# A nanobody against a Marinobacter SOS response-associated peptidase

The starting design is a 117-residue nanobody that sits across a helix of its target, an SOS response-associated peptidase from Marinobacter. Nothing here has been measured: the structures and the effects of every swap are computed.

Target sequence: MCGRYNVIDDPKVQDLLTILGIPLRAQTRLNIAPGGSGQIVYQTAQQRTLVDAIWSLLIERKPDNTGYRPSPRYSTFNARAGSLASSPLWKARLHRQRAIIPASGFHEWTGEKGHKQCYHIRAAKGAIAFAGLYELWDFDGDLVPAYTIITLPPPPGSHIFTPRACR

Starting nanobody: QVQLQESGGGLVEAGGSLRLSCLGSGLTFDLIIRGWFRQAPGKEREFVASISSDGSIINYADSVKGRFTISRDNAKNTVYLQMSSLKPEDTAVYYCAGLTASLRLVWGQGTQVTVSS

A model of the two together, with the target as the first chain:
Amino acid sequence: MCGRYNVIDDPKVQDLLTILGIPLRAQTRLNIAPGGSGQIVYQTAQQRTLVDAIWSLLIERKPDNTGYRPSPRYSTFNARAGSLASSPLWKARLHRQRAIIPASGFHEWTGEKGHKQCYHIRAAKGAIAFAGLYELWDFDGDLVPAYTIITLPPPPGSHIFTPRACR
Amino acid sequence: QVQLQESGGGLVEAGGSLRLSCLGSGLTFDLIIRGWFRQAPGKEREFVASISSDGSIINYADSVKGRFTISRDNAKNTVYLQMSSLKPEDTAVYYCAGLTASLRLVWGQGTQVTVSS
Repeated sequence: MCGRYNVIDDPKVQDLLTILGIPLRAQTRLNIAPGGSGQIVYQTAQQRTLVDAIWSLLIERKPDNTGYRPSPRYSTFNARAGSLASSPLWKARLHRQRAIIPASGFHEWTGEKGHKQCYHIRAAKGAIAFAGLYELWDFDGDLVPAYTIITLPPPPGSHIFTPRACR
Repeated sequence: QVQLQESGGGLVEAGGSLRLSCLGSGLTFDLIIRGWFRQAPGKEREFVASISSDGSIINYADSVKGRFTISRDNAKNTVYLQMSSLKPEDTAVYYCAGLTASLRLVWGQGTQVTVSS
């Protein structure tokens, strides 16, 4: 597990939604984990929309046909800022498929055993949302929103590695 | 860093007009949206209007539609709120707000608008 975040129905999150022109109230959701459901804001030509979405950019239909899940082949929960222009997956969405992910706070935890790096999900100081990329996947007319969160590397000399808890 | 400063508040009779200004200084090109909120004594702060950086998306609270107009002058780094047909219930401190590209809200200090009957 490389990151979790909360959305709390509070004045700061509501101020964000209302300045974005969204008349809906944020729903409180605690411990939103990779592969789980969060809310995102995205923009079409002249309108912003708040929707439920799967926190994984690449998704597939479940084998038992009961819904959708993250692709098991690639981890697409986070997009490193330094790879946005070079990775074909992120580059394809960088200019027209940006999302805003309301967040009242975030939880950093856990890394991988065996020396793999896990990146931190960080908001800028005082931020009330993350930046991300989205896709509206079309599964035979069923449009399924999915997203990734854009992440920054840890600050030099203080947060280089975080153990991952894959439980 | 971005700073926002409101001006143009004051005392006005019901039915009158005022124009509020929100001057931005610092890294104002970092703002993706600017808007206005207001807070009357004993009430929660409420949304009034917002405008995107290119002016293409404008939103108003239902209570001010048809009476208030938000606009922007990018050369002066200023957003305006033209208020017309003012009512006593419009009495509040009006705050300018901006959403930065790093998704942080920045607030001005507020300007008092008082509408007398």

Numbering runs sequentially along each chain, with no antibody scheme. The target helix presents Asp15, Leu16, Thr18, Ile19 and Leu20. Nanobody framework residues Phe37, Phe47 and Trp107 lie against it, Arg45 forms a salt bridge with its Asp15, and Ser50 hydrogen-bonds to its Ile19 backbone. CDR1 also touches the helix, CDR2 reaches target Gly21, Gln43, Gln46 and Arg48, and CDR3 spans from the helix to target Ile100 and the stretch from Gly126 to Ala131.

Each step swaps nanobody residues in the parent sequence, the best design so far, and is compared with it.

## Step 1: tyrosine in place of Ile57, aspartate in place of Thr100, glutamine in place of Ser102

This variant is less likely to bind, by the model. In CDR2, Ile57 rests against target Gln43, Gln46 and Arg48, whereas tyrosine keeps only Arg48, suggesting that a flat ring fits poorly. CDR3 positions 100 and 102 make little or no contact either way. Nanobody Phe37 gains target Thr18, but Ile33 loses target Arg48 and Leu99 loses target Leu20.

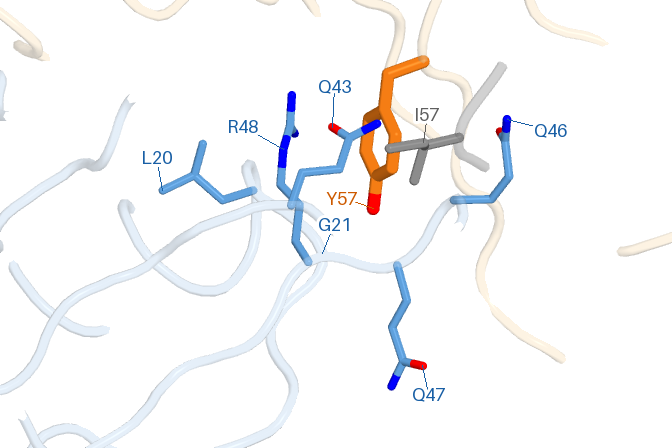
Tyrosine (orange) in place of Ile57 (gray), with target residues in blue, including Gln43, Gln46 and Arg48. These views use one predicted model apiece and draw its polar contacts as dashes; the text goes by what most predictions agree on, which may be fewer bonds.

## Step 2: leucine in place of Ile33, phenylalanine in place of Leu105

A much weaker binder is expected, and the model cannot place it reliably. Ile33 in CDR1 touches target Ile19, Leu20 and Arg48, while Leu105 in CDR3 sits among target Asp15, Ile19 and Ile128. Both swaps stay hydrophobic, so shape may be the difficulty.

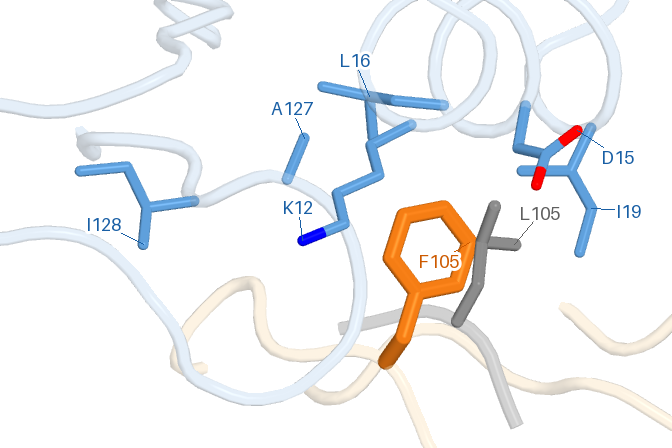
Phenylalanine in place of Leu105, beside target Asp15, Ile19 and Ile128.

## Step 3: tryptophan in place of Leu103, glutamine in place of Arg104

The model rates this CDR3 pair less likely to bind. Leu103 contacts target Ile100, Ala129, Phe130 and Ala131, and its backbone hydrogen-bonds to that of target Ile128. Tryptophan, perhaps too broad, retains only Ile100. Glutamine preserves the arginine's contacts with target Gly126 and Ala127 and adds a hydrogen bond to the target's Lys125 backbone, apparently too little compensation.

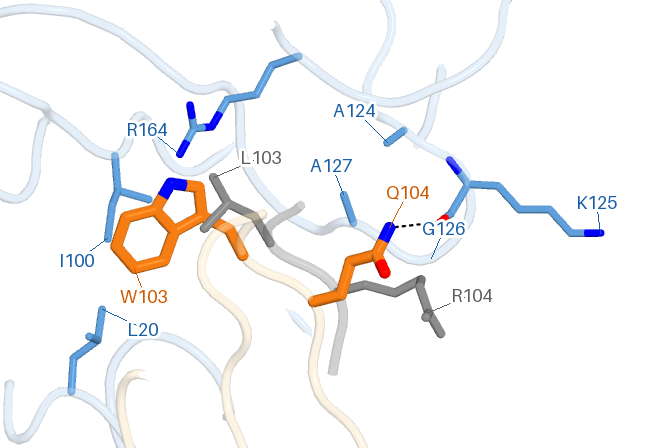
Tryptophan in place of Leu103 and glutamine in place of Arg104, near target Ile100, Lys125 and Ala127.

## Step 4: leucine in place of Arg104, alanine in place of Leu105

The result is expected to be a far weaker binder, with no dependable pose. Alanine probably cannot fill the space between target Ile19 and Ile128, and leucine replaces a long, charged side chain lying along the target's Gly126 loop. Either could be responsible.

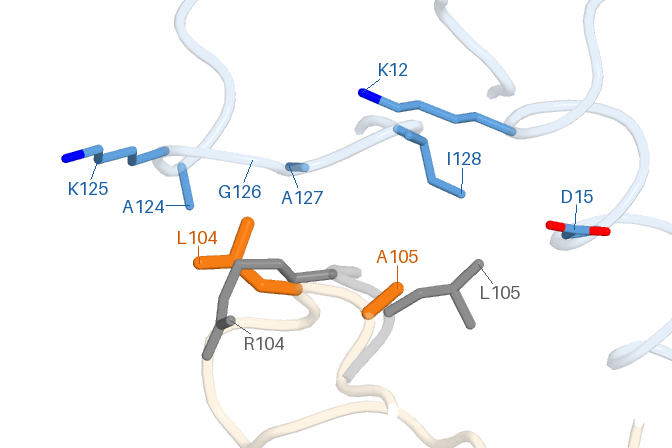
Alanine in place of Leu105 and leucine in place of Arg104, overlaid on the parent pose near target Asp15, Ala127 and Ile128.

## Step 5: arginine in place of Ile57, glutamine in place of Asn59

Binding becomes much less likely, by the model, and the pose is uncertain. Arginine brings a positive charge to the CDR2 position touching target Arg48, so repulsion is plausible. Glutamine also lengthens the side chain resting on target Gly21.

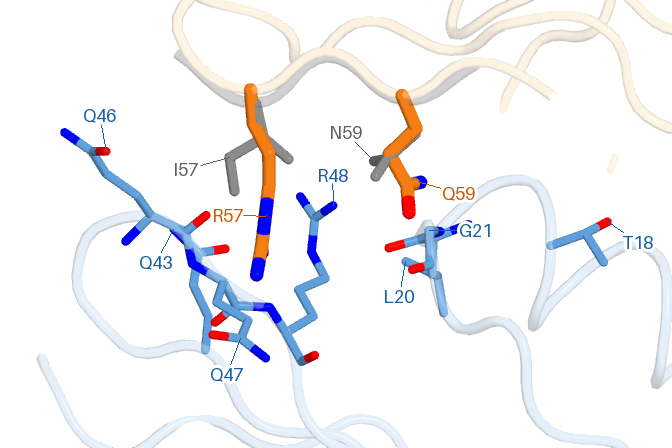
Arginine in place of Ile57 and glutamine in place of Asn59, overlaid on the parent pose near target Gly21 and Arg48.

## Step 6: glutamine in place of Ala97, tyrosine in place of Leu105

These CDR3 swaps are expected to give a much weaker binder, without a convincing docking. Ala97 only grazes target Ile19, and Leu105 lies against it. Larger, more polar side chains may crowd that hydrophobic spot.

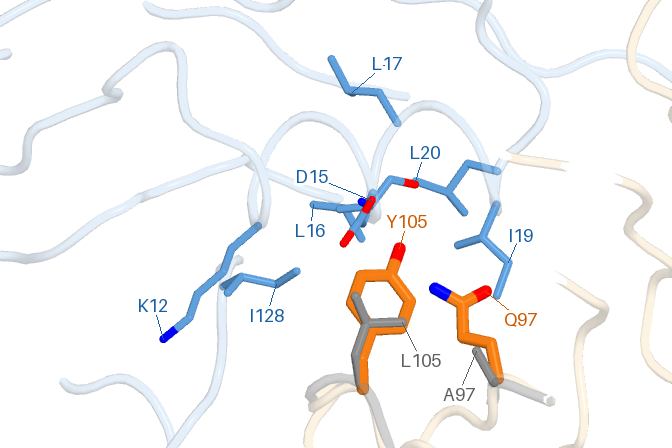
Tyrosine in place of Leu105 and glutamine in place of Ala97, overlaid on the parent pose near target Asp15, Ile19 and Ile128.

## Step 7: tyrosine in place of Leu99, glutamine in place of Arg104

By the model, this design is far less likely to bind, and its placement is unresolved. Leu99 in CDR3 meets Leu16 and Leu20 on the target helix. Since Gln104 kept its contacts in step 3, I suspect the bulky tyrosine, though it is not tested alone.

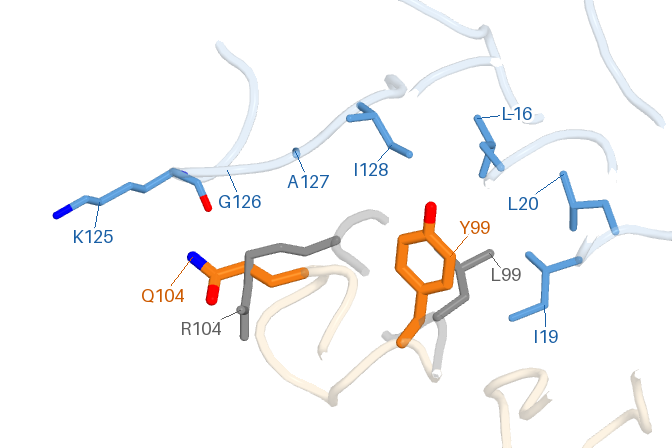
Tyrosine in place of Leu99 and glutamine in place of Arg104, overlaid on the parent pose near target Leu16, Leu20 and Ala127.

## Step 8: aspartate in place of Asn59, tyrosine in place of Leu103, isoleucine in place of Leu105

The prediction is a much weaker binder with no settled pose. The swaps put a charge beside target Gly21, a ring beside target Phe130 and a beta-branched side chain against target Ile19. Their effects cannot be separated.

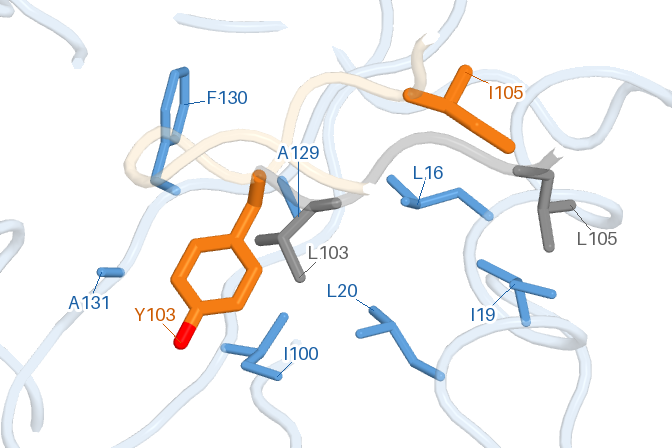
Tyrosine in place of Leu103 and isoleucine in place of Leu105, near target Ile19, Ile100 and Phe130.

## Step 9: alanine in place of Ile33, isoleucine in place of Leu103

This variant is about as likely to bind as the parent sequence, by the model, and is not kept. Ala33 touches only target Ile19. Ile103 holds target Ile100 and Ala129 and gains Leu16, but gives up Phe130, Ala131 and the backbone hydrogen bond. Nanobody Ile32 gains a backbone hydrogen bond to target Arg48, and Leu99 picks up target Ile19 as Phe37 loses it. The gains seem to offset the losses.

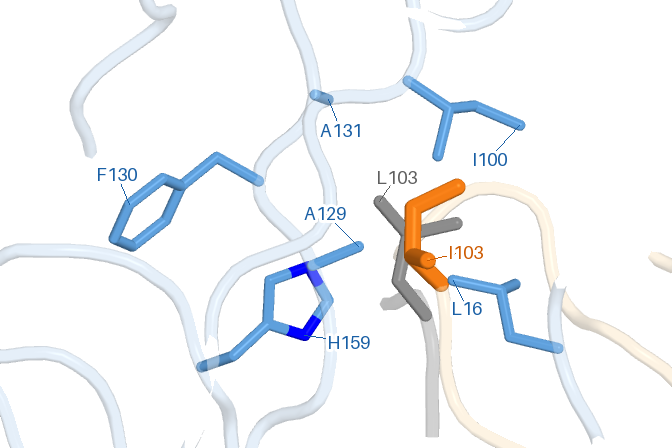
Isoleucine in place of Leu103, near target Leu16, Ile100 and Ala129.

## Step 10: leucine in place of Ile57, tyrosine in place of Asn59

This CDR2 pair is expected to make a stronger binder, and it becomes the parent sequence. Leucine preserves the contacts with target Gln43, Gln46 and Arg48. Where asparagine touched only target Gly21, tyrosine also reaches Leu20. Glycine has no side chain, which probably lets the ring lie close against the end of the helix.

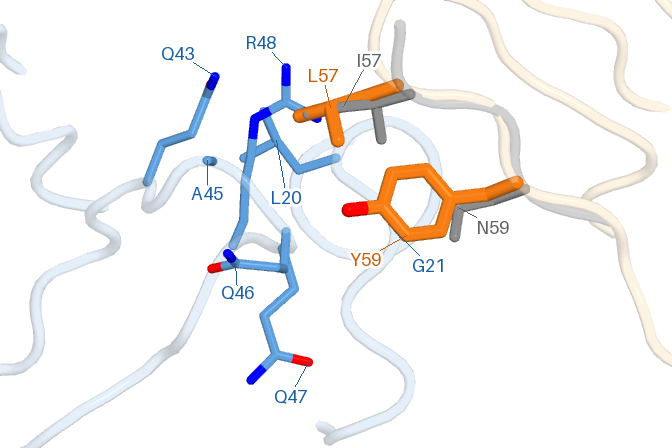
Leucine in place of Ile57 and tyrosine in place of Asn59, near target Leu20, Gly21 and Arg48.

## Step 11: isoleucine in place of Ala97, lysine in place of Leu103

The model finds binding far less likely and offers no trustworthy pose. Lysine would press a charge into the nonpolar patch around target Ile100 and Phe130, which is usually costly. Isoleucine also adds bulk near target Ile19.

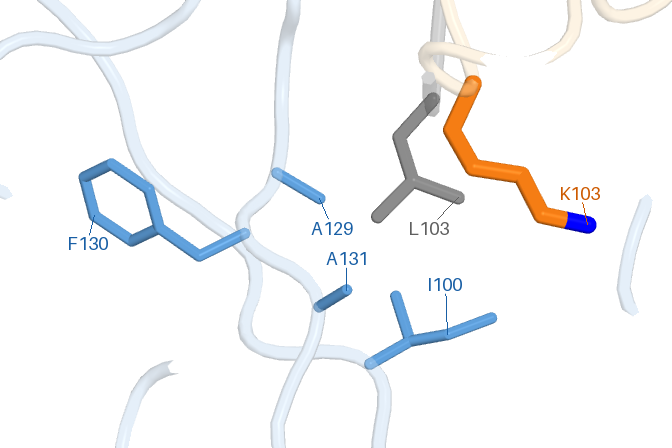
Lysine in place of Leu103, overlaid on the parent pose near target Ile100, Ala129 and Phe130.

## Step 12: tyrosine in place of Leu57, phenylalanine in place of Leu103, proline in place of Leu105

Together these are expected to yield a much weaker binder, with no clear docking. Tyr57 already shed contacts in step 1. Proline removes leucine's reach toward target Ile19 and Ile128 and constrains the CDR3 backbone. In that company, Phe103 cannot be judged.

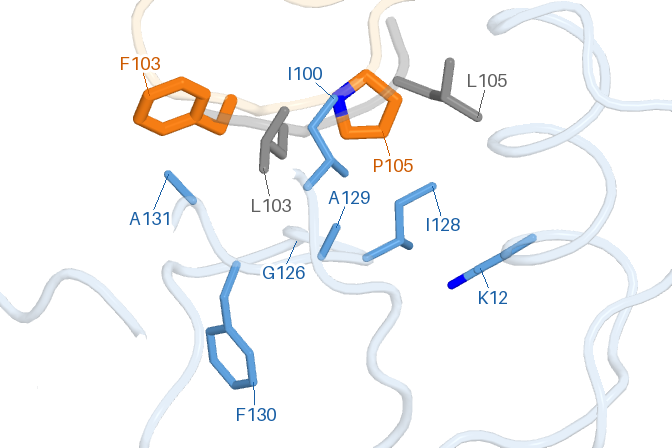
Phenylalanine in place of Leu103 and proline in place of Leu105, overlaid on the parent pose near target Ile100, Ile128 and Phe130.

## Step 13: asparagine in place of Tyr59, arginine in place of Ala101

This design is much less likely to bind, by the model. The restored asparagine keeps target Gly21 but loses Leu20, supporting the ring's value. CDR3 position 101 has no persistent contact before or after, so the contacts do not fully explain so large a drop.

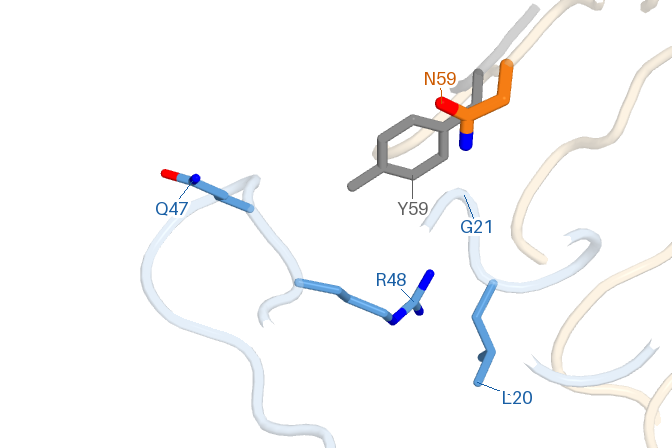
Asparagine in place of Tyr59, near target Leu20 and Gly21.

## Step 14: methionine in place of Ile33, glutamate in place of Leu57, lysine in place of Tyr59

Expect a far weaker binder, for which no reliable pose emerges. Charges replace the CDR2 side chains covering target Leu20, Gly21, Gln43 and Gln46, and flexible methionine replaces the isoleucine on target Ile19 and Leu20. Glutamate might pair with target Arg48, but any such benefit does not rescue this combination.

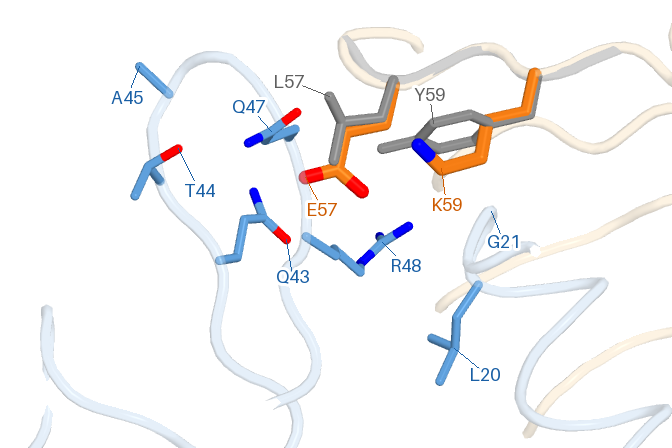
Lysine in place of Tyr59 and glutamate in place of Leu57, overlaid on the parent pose near target Gly21, Gln43 and Arg48.

## Step 15: isoleucine in place of Ser50, arginine in place of Ser102, tyrosine in place of Leu103

The modelled likelihood of binding falls sharply, and the placement is doubtful. Isoleucine lacks the hydroxyl with which Ser50 in CDR2 can bond to the target's Ile19 backbone, one plausible cause. Both CDR3 swaps also add bulk, where Ser102 only brushed target Ala127 and Leu103 met target Phe130.

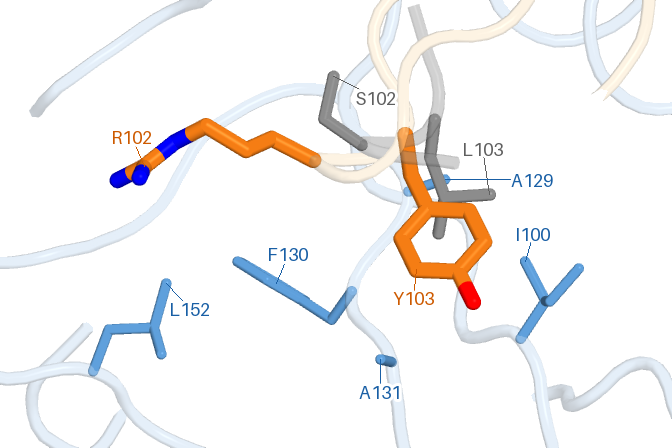
Tyrosine in place of Leu103 and arginine in place of Ser102, near target Ile100, Ala129 and Phe130.

## Step 16: valine in place of Ile33, glycine in place of Ala97, tyrosine in place of Leu103

The model makes this design more likely to bind, so it is the new parent sequence. Tyr103 keeps all of leucine's contacts, including the backbone hydrogen bond, and extends to target Ala165. Val33 retains target Ile19 but releases Leu20, Gly97 still only skims Ile19, and nanobody Leu99 now reaches it.

The tyrosine is a tempting explanation, but it also appeared in steps 8 and 15. Either its partners there were harmful, or the smaller residues here help it settle.

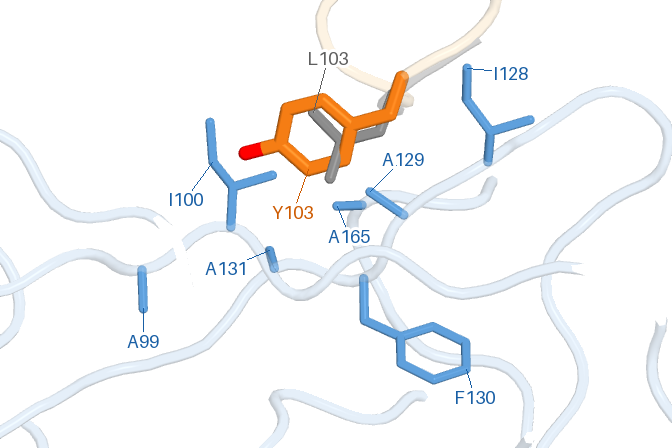
Tyrosine in place of Leu103, near target Ile100, Ile128, Phe130 and Ala165.

## Step 17: alanine in place of Ser52, phenylalanine in place of Leu57

A weaker binder is expected from this CDR2 pair. Like tyrosine before it, Phe57 keeps target Arg48 but loses Gln43 and Gln46, while Ala52 gives up serine's faint touch on Arg48. Tyr59 loses a hydrogen bond to the target's Arg48 backbone, present in the current parent sequence. Nanobody Phe47 and Arg104 also slip off target Ile19 and Ala127, respectively.

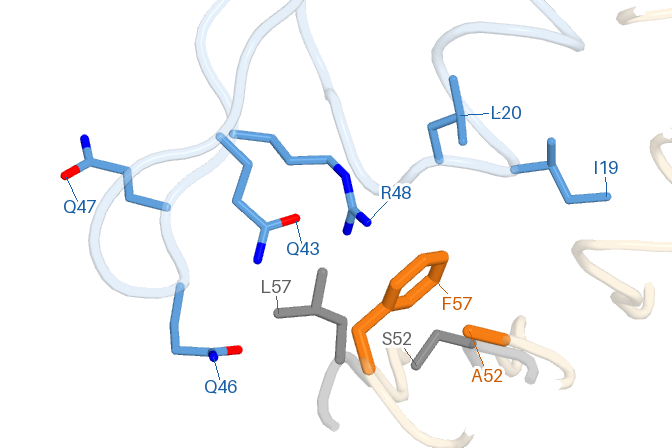
Phenylalanine in place of Leu57 and alanine in place of Ser52, near target Gln43, Gln46 and Arg48.

## Step 18: aspartate in place of Tyr59, proline in place of Leu105

This variant is far less likely to bind, by the model, and has no credible pose. Short, charged aspartate is unlikely to cover target Leu20 and Gly21 as the ring does, and proline removes the leucine bridging target Ile19 and Ile128.

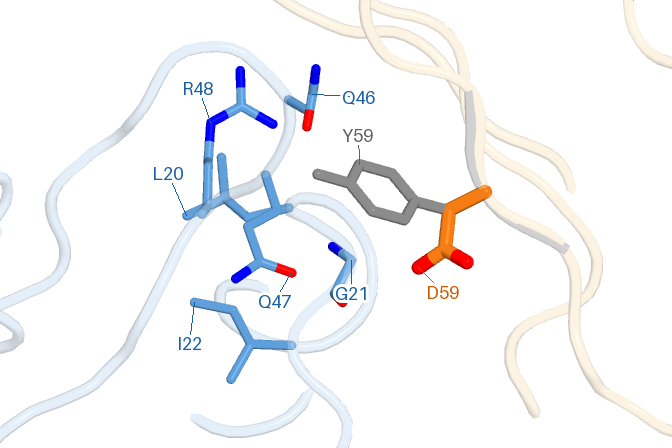
Aspartate in place of Tyr59, overlaid on the parent pose near target Leu20, Gly21 and Arg48.

## The final design

The best design comes from step 16 and carries Val33, Leu57, Tyr59, Gly97 and Tyr103. It is expected to be a much stronger binder than the start, although confidence in its modelled interface is only moderate.

Final nanobody: QVQLQESGGGLVEAGGSLRLSCLGSGLTFDLIVRGWFRQAPGKEREFVASISSDGSLIYYADSVKGRFTISRDNAKNTVYLQMSSLKPEDTAVYYCGGLTASYRLVWGQGTQVTVSS

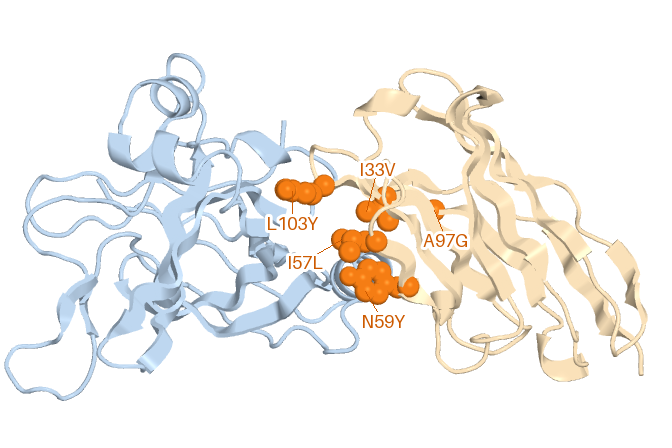
The final complex, with the target pale blue, the nanobody pale orange and side chains that differ from the start as orange spheres.

## What this target wants

The predictions favor a hydrophobic cradle for target Ile19, built from nanobody Val33, Phe37, Phe47, Leu99 and Leu105. Ser50's hydrogen bond and Arg45's salt bridge to target Asp15 supply the polar anchors. Every variant replacing Leu105 is predicted to be far weaker, though each carries other swaps too.

In CDR2, they favor a branched aliphatic residue at 57, against target Gln43, Gln46 and Arg48, and tyrosine at 59, over target Leu20 and Gly21. In CDR3, position 103 should cover the target's Ile100 and Phe130 patch, best done here by tyrosine alongside small residues at 33 and 97.

The predictions argue against rings at 57 or 99, charges at 57, 59 or 103, tryptophan at 103, and added bulk at 50 or 97. Because the swaps always come in groups, these preferences remain inferences.